# Substitutions in a minibinder against ribosome-binding factor A

The target is *Mycoplasma* ribosome-binding factor A, a protein that assists maturation of the small ribosomal subunit.

Target sequence: MESIESKKFSKNLHKVLLRILSEKLEDPIFKRVTINFVKVSKDKTFATVYLDLVNNTKPKLVLEKLNKLNGFFKVLLTQALGKYRVPFLRFVNDEDFNRARKVESLIDEATKNLEDA

Starting binder, 93 residues: RKELLNEKLDETSEQFKKIIEKIESEKLREEFVKTFDEGLKEYKETETTMAFYNLVGYIWELADLVERYVSKELGNELYELGKKVLEDGEELQ

Modelled complex:
């Protein structure tokens, strides 16, 4: 369960990442790339960025290129967020993770409902 | 000018490697140096701000890892190196 501070951080990270994707990446292969959501680890060491690539013609190439630009994102995030210790980013295709995560989520819901109930 | 930035990056490469040599694990040293050299090569081939920032950011990524898992002192040395390189590069561009 995320704290209020953690939810604020995730929302700020999502907003800044969207701005970077739209304004700082000029290669046409990054067109039609957006972010569904961002999950940040408990200690803010890592963040997983779930991309919506449904309308992108080269989703695997986009992921490969974005995951090789972690340094670029780290500098821009540090400048935008005013922190030296921003999380390491991992970009994933939400559609690929949606299939696996749908099953995982259904299991988590079933487990959580048993515990809560 | 870009020729001056390339000279400063060569100096940075030497400083980076001196810091990395203090890491006990040979496998980590080889991997970190290899990845740094690949990033430097990409910057020299493209001469783009994106490649420059990516290289600086890699130094900071290693600073975080080294600080956490190897040595706070070495991590801080890497952090300060990346900061200096970023400042120099932004002044020359």
């Amino acid at each position: 369960m995320e704290s209020i501070e953690s939810k604020k951080f995730s929302k700020n990270l999502h907003k800044v990442l969207l701005r970077i994707l739209s304004e700082k990446l000029e290669d046409p292969i990054f067109k039609r790339v957006t972010i569904n959501f961002v999950k940040v680890s408990k200690d803010k060491t890592f963040a997983t960025v779930y991309l919506d690539l449904v309308n992108n013609t080269k989703p695997k190439l986009v992921l490969e290129k974005l995951n090789k630009l972690n340094g670029f994102f780290k500098v821009l995030l540090t400048q935008a967020l005013g922190k030296y210790r921003v999380p390491f980013l991992r970009f994933v295709n939400d559609e690929d993770f949606n299939r696996a995560r749908k099953v995982e989520s259904l299991i988590d819901e079933a487990t959580k409902n048993l515990e809560d109930a | 000018r870009k020729e001056l930035l390339n000279e400063k990056l060569d100096e940075t490469s030497e400083q980076f490697k001196k810091i990395i040599e203090k890491i006990e694990s040979e496998k980590l040293r080889e991997e970190f140096v290899k990845t740094f050299d690949e990033g430097l090569k990409e910057y020299k081939e493209t001469e783009t701000t994106m490649a420059f920032y990516n290289l600086v950011g890699y130094i900071w990524e290693l600073a975080d890892l080294v600080e956490r898992y190897v040595s706070k002192e070495l991590g801080n040395e890497l952090y300060e190196l990346g900061k200096k390189v970023l400042e120099d590069g932004e002044e020359l561009q």

The site comprises the target's helical residues K68–Q79, F88 on a strand, and nearby loop residues including T45, Y84 and R85. The binder meets it with helices 3 and 4. All structures and binding effects described here come from computational prediction, not experiment.

Each candidate is built on and compared with the template, the best design up to that point. Residues belong to the binder unless labelled as the target's.

## 1. L86D

L86D produces a large predicted loss. In the template, L86 on helix 4 rests against target V75; with aspartate, the binder has no reliable placement. A carboxylate is probably costly beside this nonpolar side chain.

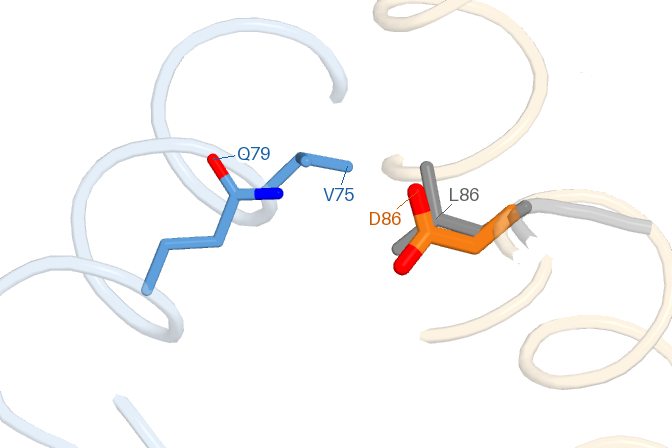
L86D overlaid on the template's pose near target V75 and Q79, with the old side chain gray, the new one orange and target residues blue. Here and below, any dashes link polar atoms that lie close in one sampled model; the text follows the consensus of the predictions, so the two can differ.

## 2. N54Q

A predicted loss follows N54Q. N54 on helix 3 hydrogen-bonds to the backbone of target K68, G71 and F72, whereas glutamine leaves the binding mode uncertain. The amide is retained, so the extra methylene presumably spoils its fit.

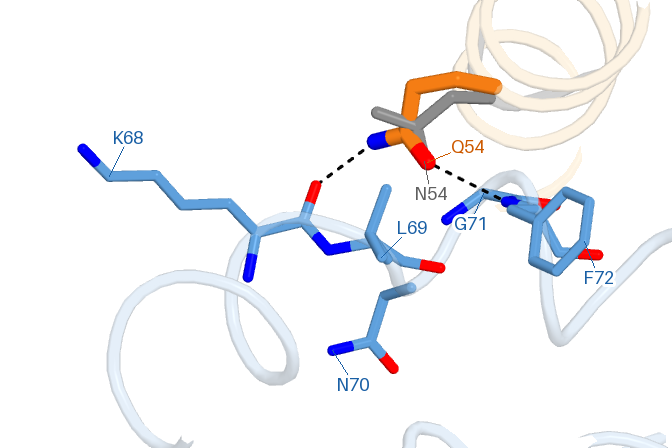
N54Q beside target K68, L69, N70, G71 and F72.

## 3. E31S

E31S yields a large predicted gain and enters the template. Neither residue at this helix 2 position touches the target consistently. Elsewhere, Y79 gains contact with target K83, while the E67 salt bridge to target R85 and the E90 hydrogen bond to target Q79 disappear. These changes do not readily explain the gain.

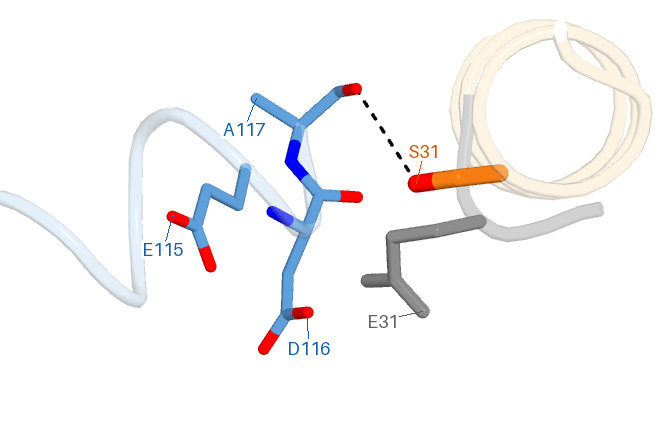
E31S with target E115, D116 and A117.

## 4. E61N and Y69V

Together, E61N and Y69V give a predicted gain, and both are carried forward. Like glutamate, N61 lies against target K74 and F88, but its shorter, neutral side chain also hydrogen-bonds to target N70 and K74. V69 gives up a marginal contact with target T45.

D64 and E67 regain salt bridges to target R85, and E90 its bond to target Q79, although D64 and L65 leave target F88 and R68 stops bonding to target T45. The new polar contacts plausibly help, but neither substitution is tested alone.

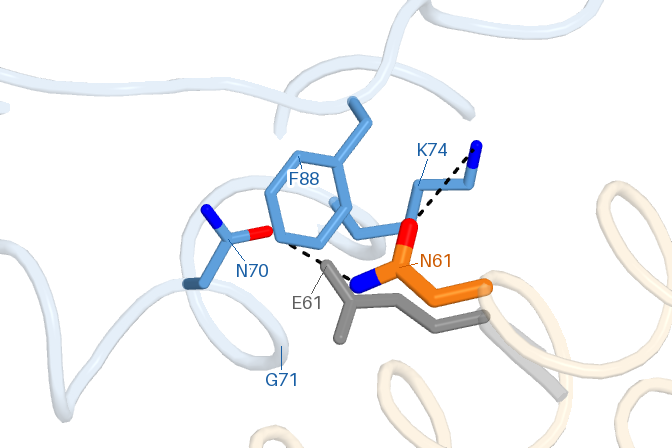
E61N among target N70, G71, K74 and F88.

## 5. R68E and L86R

The pair R68E and L86R incurs a large predicted loss. Position 68 loses its faint contact with target T45 and F46, and R86 lies against target Q79 instead of V75. Y53 also leaves target L76, and N61 loses its hydrogen bonds. As in candidate 1, a charge at position 86 may be a poor substitute for nonpolar packing.

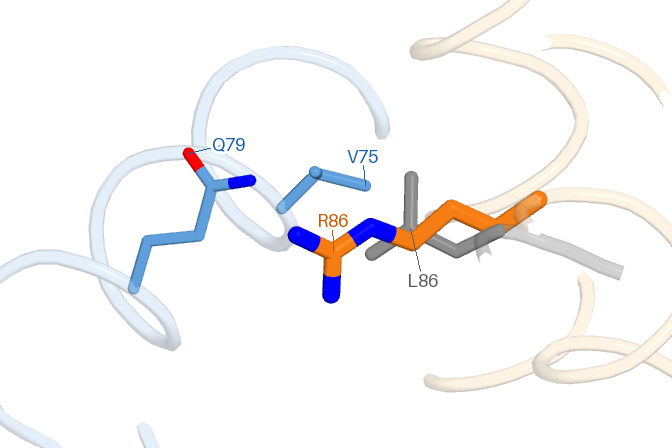
L86R near target V75 and Q79.

## 6. W60E and E67W

W60E with E67W results in a predicted loss. The W60 indole spans target K74, V75 and T78, of which glutamate reaches only K74. W67 forfeits the salt bridge to target R85 without finding a stable partner, and N61 stops bonding to target K74. Both reduced packing and lost charge pairing may contribute.

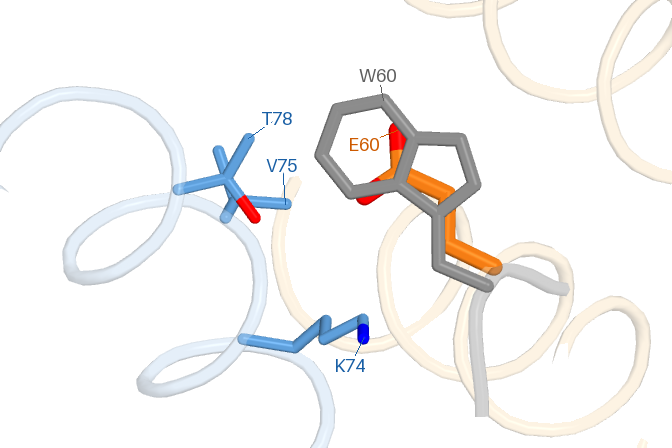
W60E facing target K74, V75 and T78.

## 7. Y53W, V56S, W60L and E90D

Combining Y53W, V56S, W60L and E90D brings a large predicted loss, with no dependable pose. In the template, Y53 covers target F72, V75 and L76, V56 and W60 also meet target V75, and E90 bonds to target Q79. Reshaping so much of the cover over that valine probably disrupts the fit.

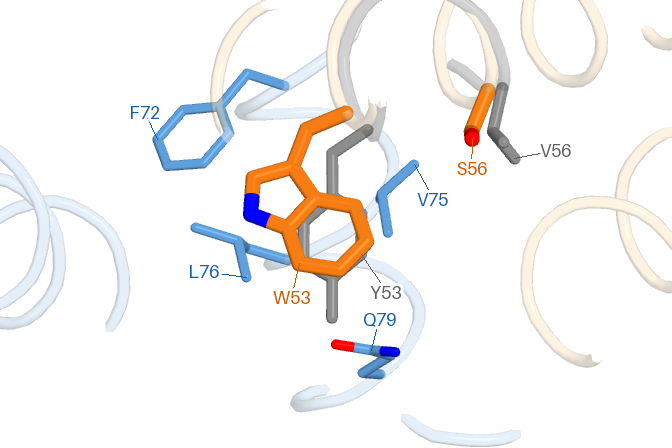
Y53W and V56S superimposed on the template's pose, with target F72, V75, L76 and Q79.

## 8. Y53R, N54E, G57E and N61S

The predicted loss from Y53R, N54E, G57E and N61S is large, and the complex is not convincingly modelled. The substitutions remove the Y53 ring and the hydrogen-bonding amides of N54 and N61. They also add a charged side chain where G57 skims target G71, K74 and V75. Crowding and buried charge are plausible causes.

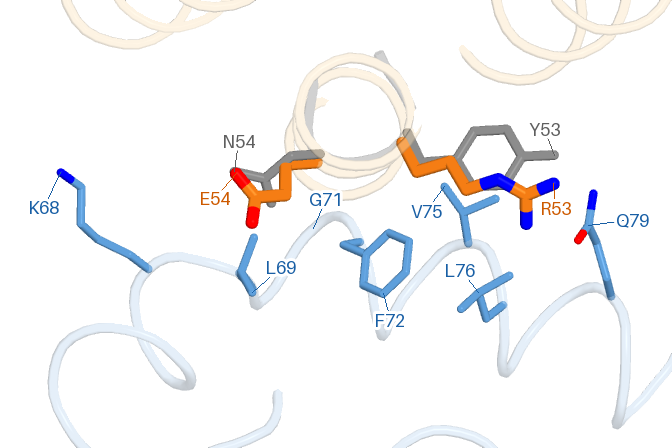
Y53R and N54E placed on the template's pose, with target K68, L69, G71, F72, V75, L76 and Q79.

## 9. A63D and R68Y

A63D and R68Y lead to a large predicted loss. Neither new residue engages the target steadily, and the old ones offered only R68's glancing contact with target T45 and F46. N61 nevertheless loses its bonds to target N70 and K74 and its contact with target F88. The effect appears indirect, and its route is unclear.

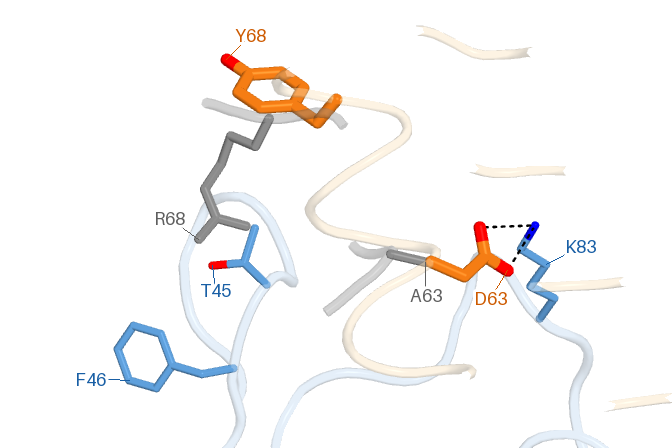
R68Y and A63D with target T45, F46 and K83.

## 10. D64Y and E67R

A large predicted loss accompanies D64Y and E67R. The salt bridges from D64 to target K74 and R85, and from E67 to target R85, are removed. Y64 instead bonds to the backbone of target K44 and touches target Y84 and F88. R67 also meets target Y84, which gains hydrogen bonds from N76 and the G75 backbone. These additions apparently cannot replace acids facing a basic surface.

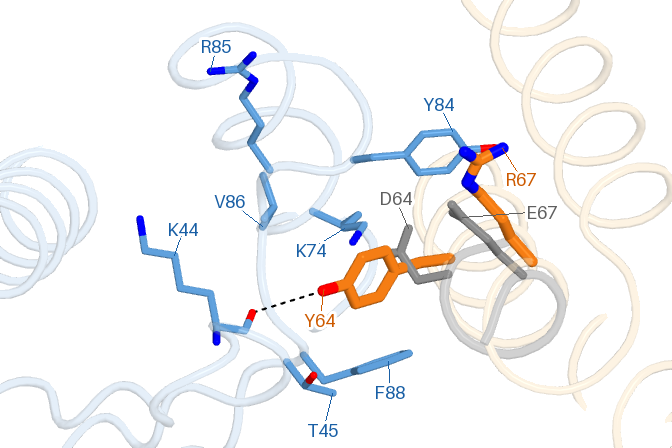
D64Y and E67R amid target K44, T45, K74, Y84, R85, V86 and F88.

## 11. Y53H and N54F

With Y53H and N54F, the predicted loss is large and no trustworthy pose emerges. Histidine offers a smaller, more polar ring to target F72, V75 and L76. Phenylalanine cannot reproduce N54's side-chain bonds to the target backbone and may be too bulky beside target G71.

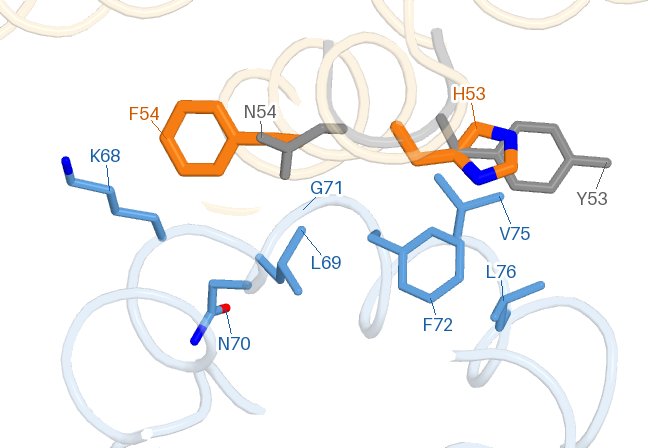
N54F and Y53H along target K68–F72, V75 and L76.

## 12. E67D, V70I, Y79L and D88E

E67D, V70I, Y79L and D88E deliver a predicted gain, and all join the template. D67 keeps the salt bridge to target R85 and now also packs against it. L79 meets target Y84, where Y79 had no persistent contact in the preceding template. Positions 70 and 88 remain without a regular target partner.

In addition, W60 reaches target Y84, while D64 packs against target R85 and the A63 backbone bonds to it. A closer fit to this loop is a reasonable explanation, though no single substitution can be credited.

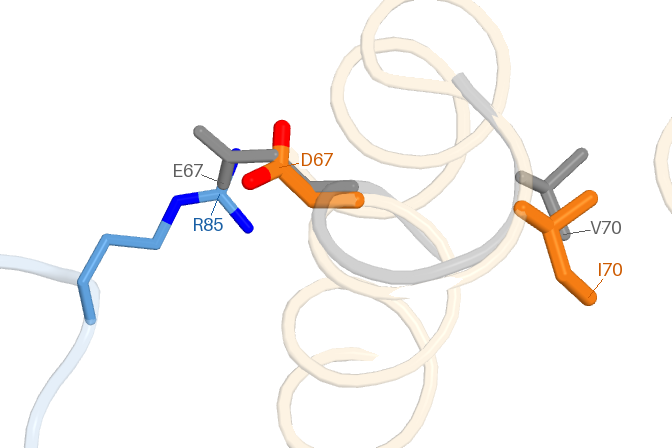
E67D and V70I with target R85.

## 13. W60D, N61L, D67E and K83I

The set W60D, N61L, D67E and K83I causes a large predicted loss. D60 forms a salt bridge with target K74 but abandons target V75, T78 and Y84. L61 packs without hydrogen bonding, E67 retains only the salt bridge to target R85, and I83 loses contact with target Y84.

The binder shifts, drawing M50 off target L69 and Y53 off target F72 and L76. R68 bonds to target T45 but approaches the like charge of target R85. The new ion pair seems poor compensation for the lost nonpolar contact.

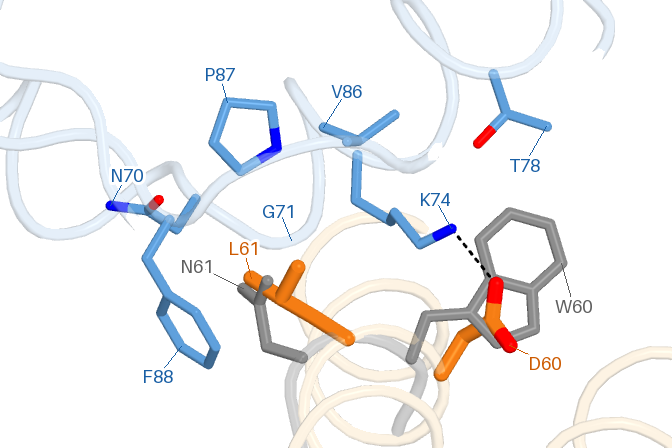
N61L and W60D with target N70, G71, K74, T78, V86, P87 and F88.

## 14. A63E and E90L

For A63E and E90L, the outcome is a large predicted loss. E63 replaces a backbone hydrogen bond to target R85 with a salt bridge, and L90 cannot maintain the bond to target Q79. N61 loses its hydrogen bonds, and D67 no longer packs against target R85. Another acid near that arginine is evidently not enough to offset these changes.

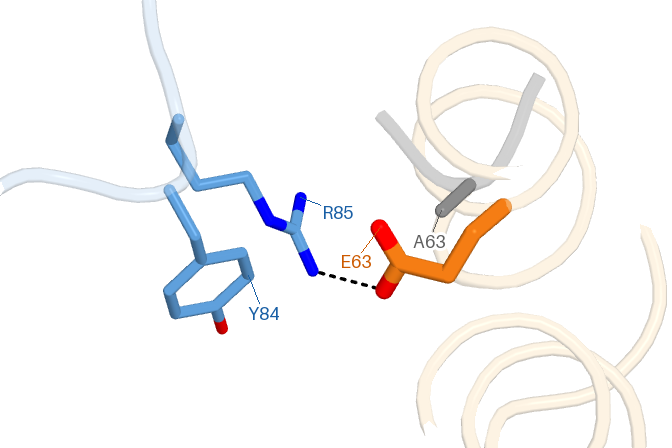
A63E near target Y84 and R85.

## 15. M50S and G57A

M50S plus G57A gives a large predicted loss and leaves the binder's position unresolved. Serine is probably too short and polar to replace M50 against target L69 and F72. Alanine adds a methyl group where helix 3 passes close to target G71, K74 and V75. Either could be responsible.

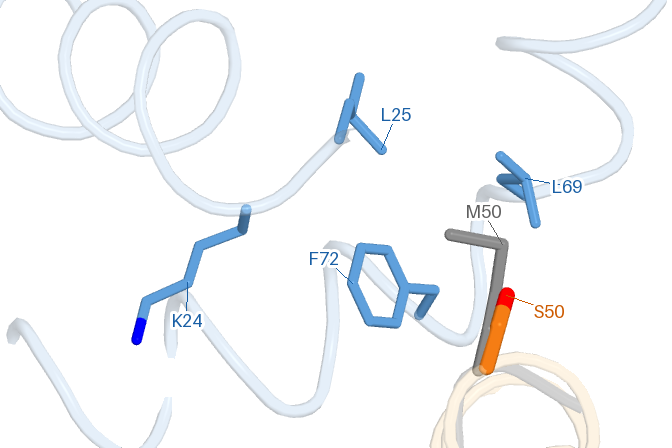
M50S overlaid on the template's pose, with target K24, L25, L69 and F72.

## 16. Y53R, W60Y, A63K and E90D

Y53R, W60Y, A63K and E90D amount to a large predicted loss, without a credible pose. Arginine brings charge to target F72, V75 and L76, and tyrosine is smaller than the indole it replaces. K63 may repel target R85, while D90 may fall short of target Q79. These effects cannot be separated.

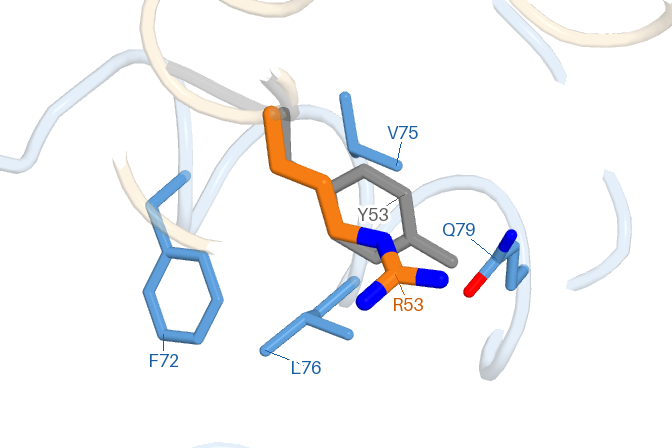
Y53R superimposed on the template's pose, with target F72, V75, L76 and Q79.

## The resulting design and what the target favors

Candidate 12 is the best overall, with a confidently modelled interface and a large predicted gain over the start. It carries E31S, E61N, E67D, Y69V, V70I, Y79L and D88E.

Final sequence: RKELLNEKLDETSEQFKKIIEKIESEKLRESFVKTFDEGLKEYKETETTMAFYNLVGYIWNLADLVDRVISKELGNELLELGKKVLEEGEELQ

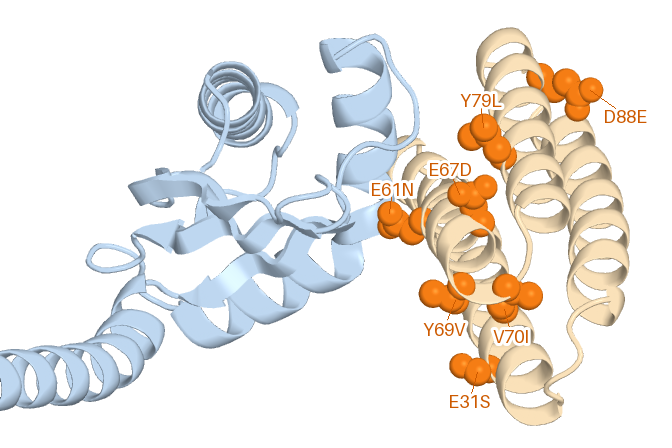
The final complex, with the target pale blue, the binder pale orange and side chains that differ from the start as orange spheres.

The predictions favor hydrophobic and aromatic side chains over target L69, F72, V75 and L76, supplied by M50, Y53, V56, W60 and L86. Close to the target helix, they favor compact residues: N54 bonding to the backbone, glycine at 57, and N61 bonding to target N70 and K74. Short acids at 64 and 67 suit target R85, with D64 also pairing with target K74. At the margins, L79 and K83 rest on target Y84, and E90 bonds to target Q79. Serine at 31 is favored despite having no steady target contact.

The predictions disfavor charge at 53, 60, 63 and 86, larger residues at 54 and 57, and removal of the acids facing target R85. Most of these preferences are inferred from combined substitutions; only those at 31, 54 and 86 are tested individually.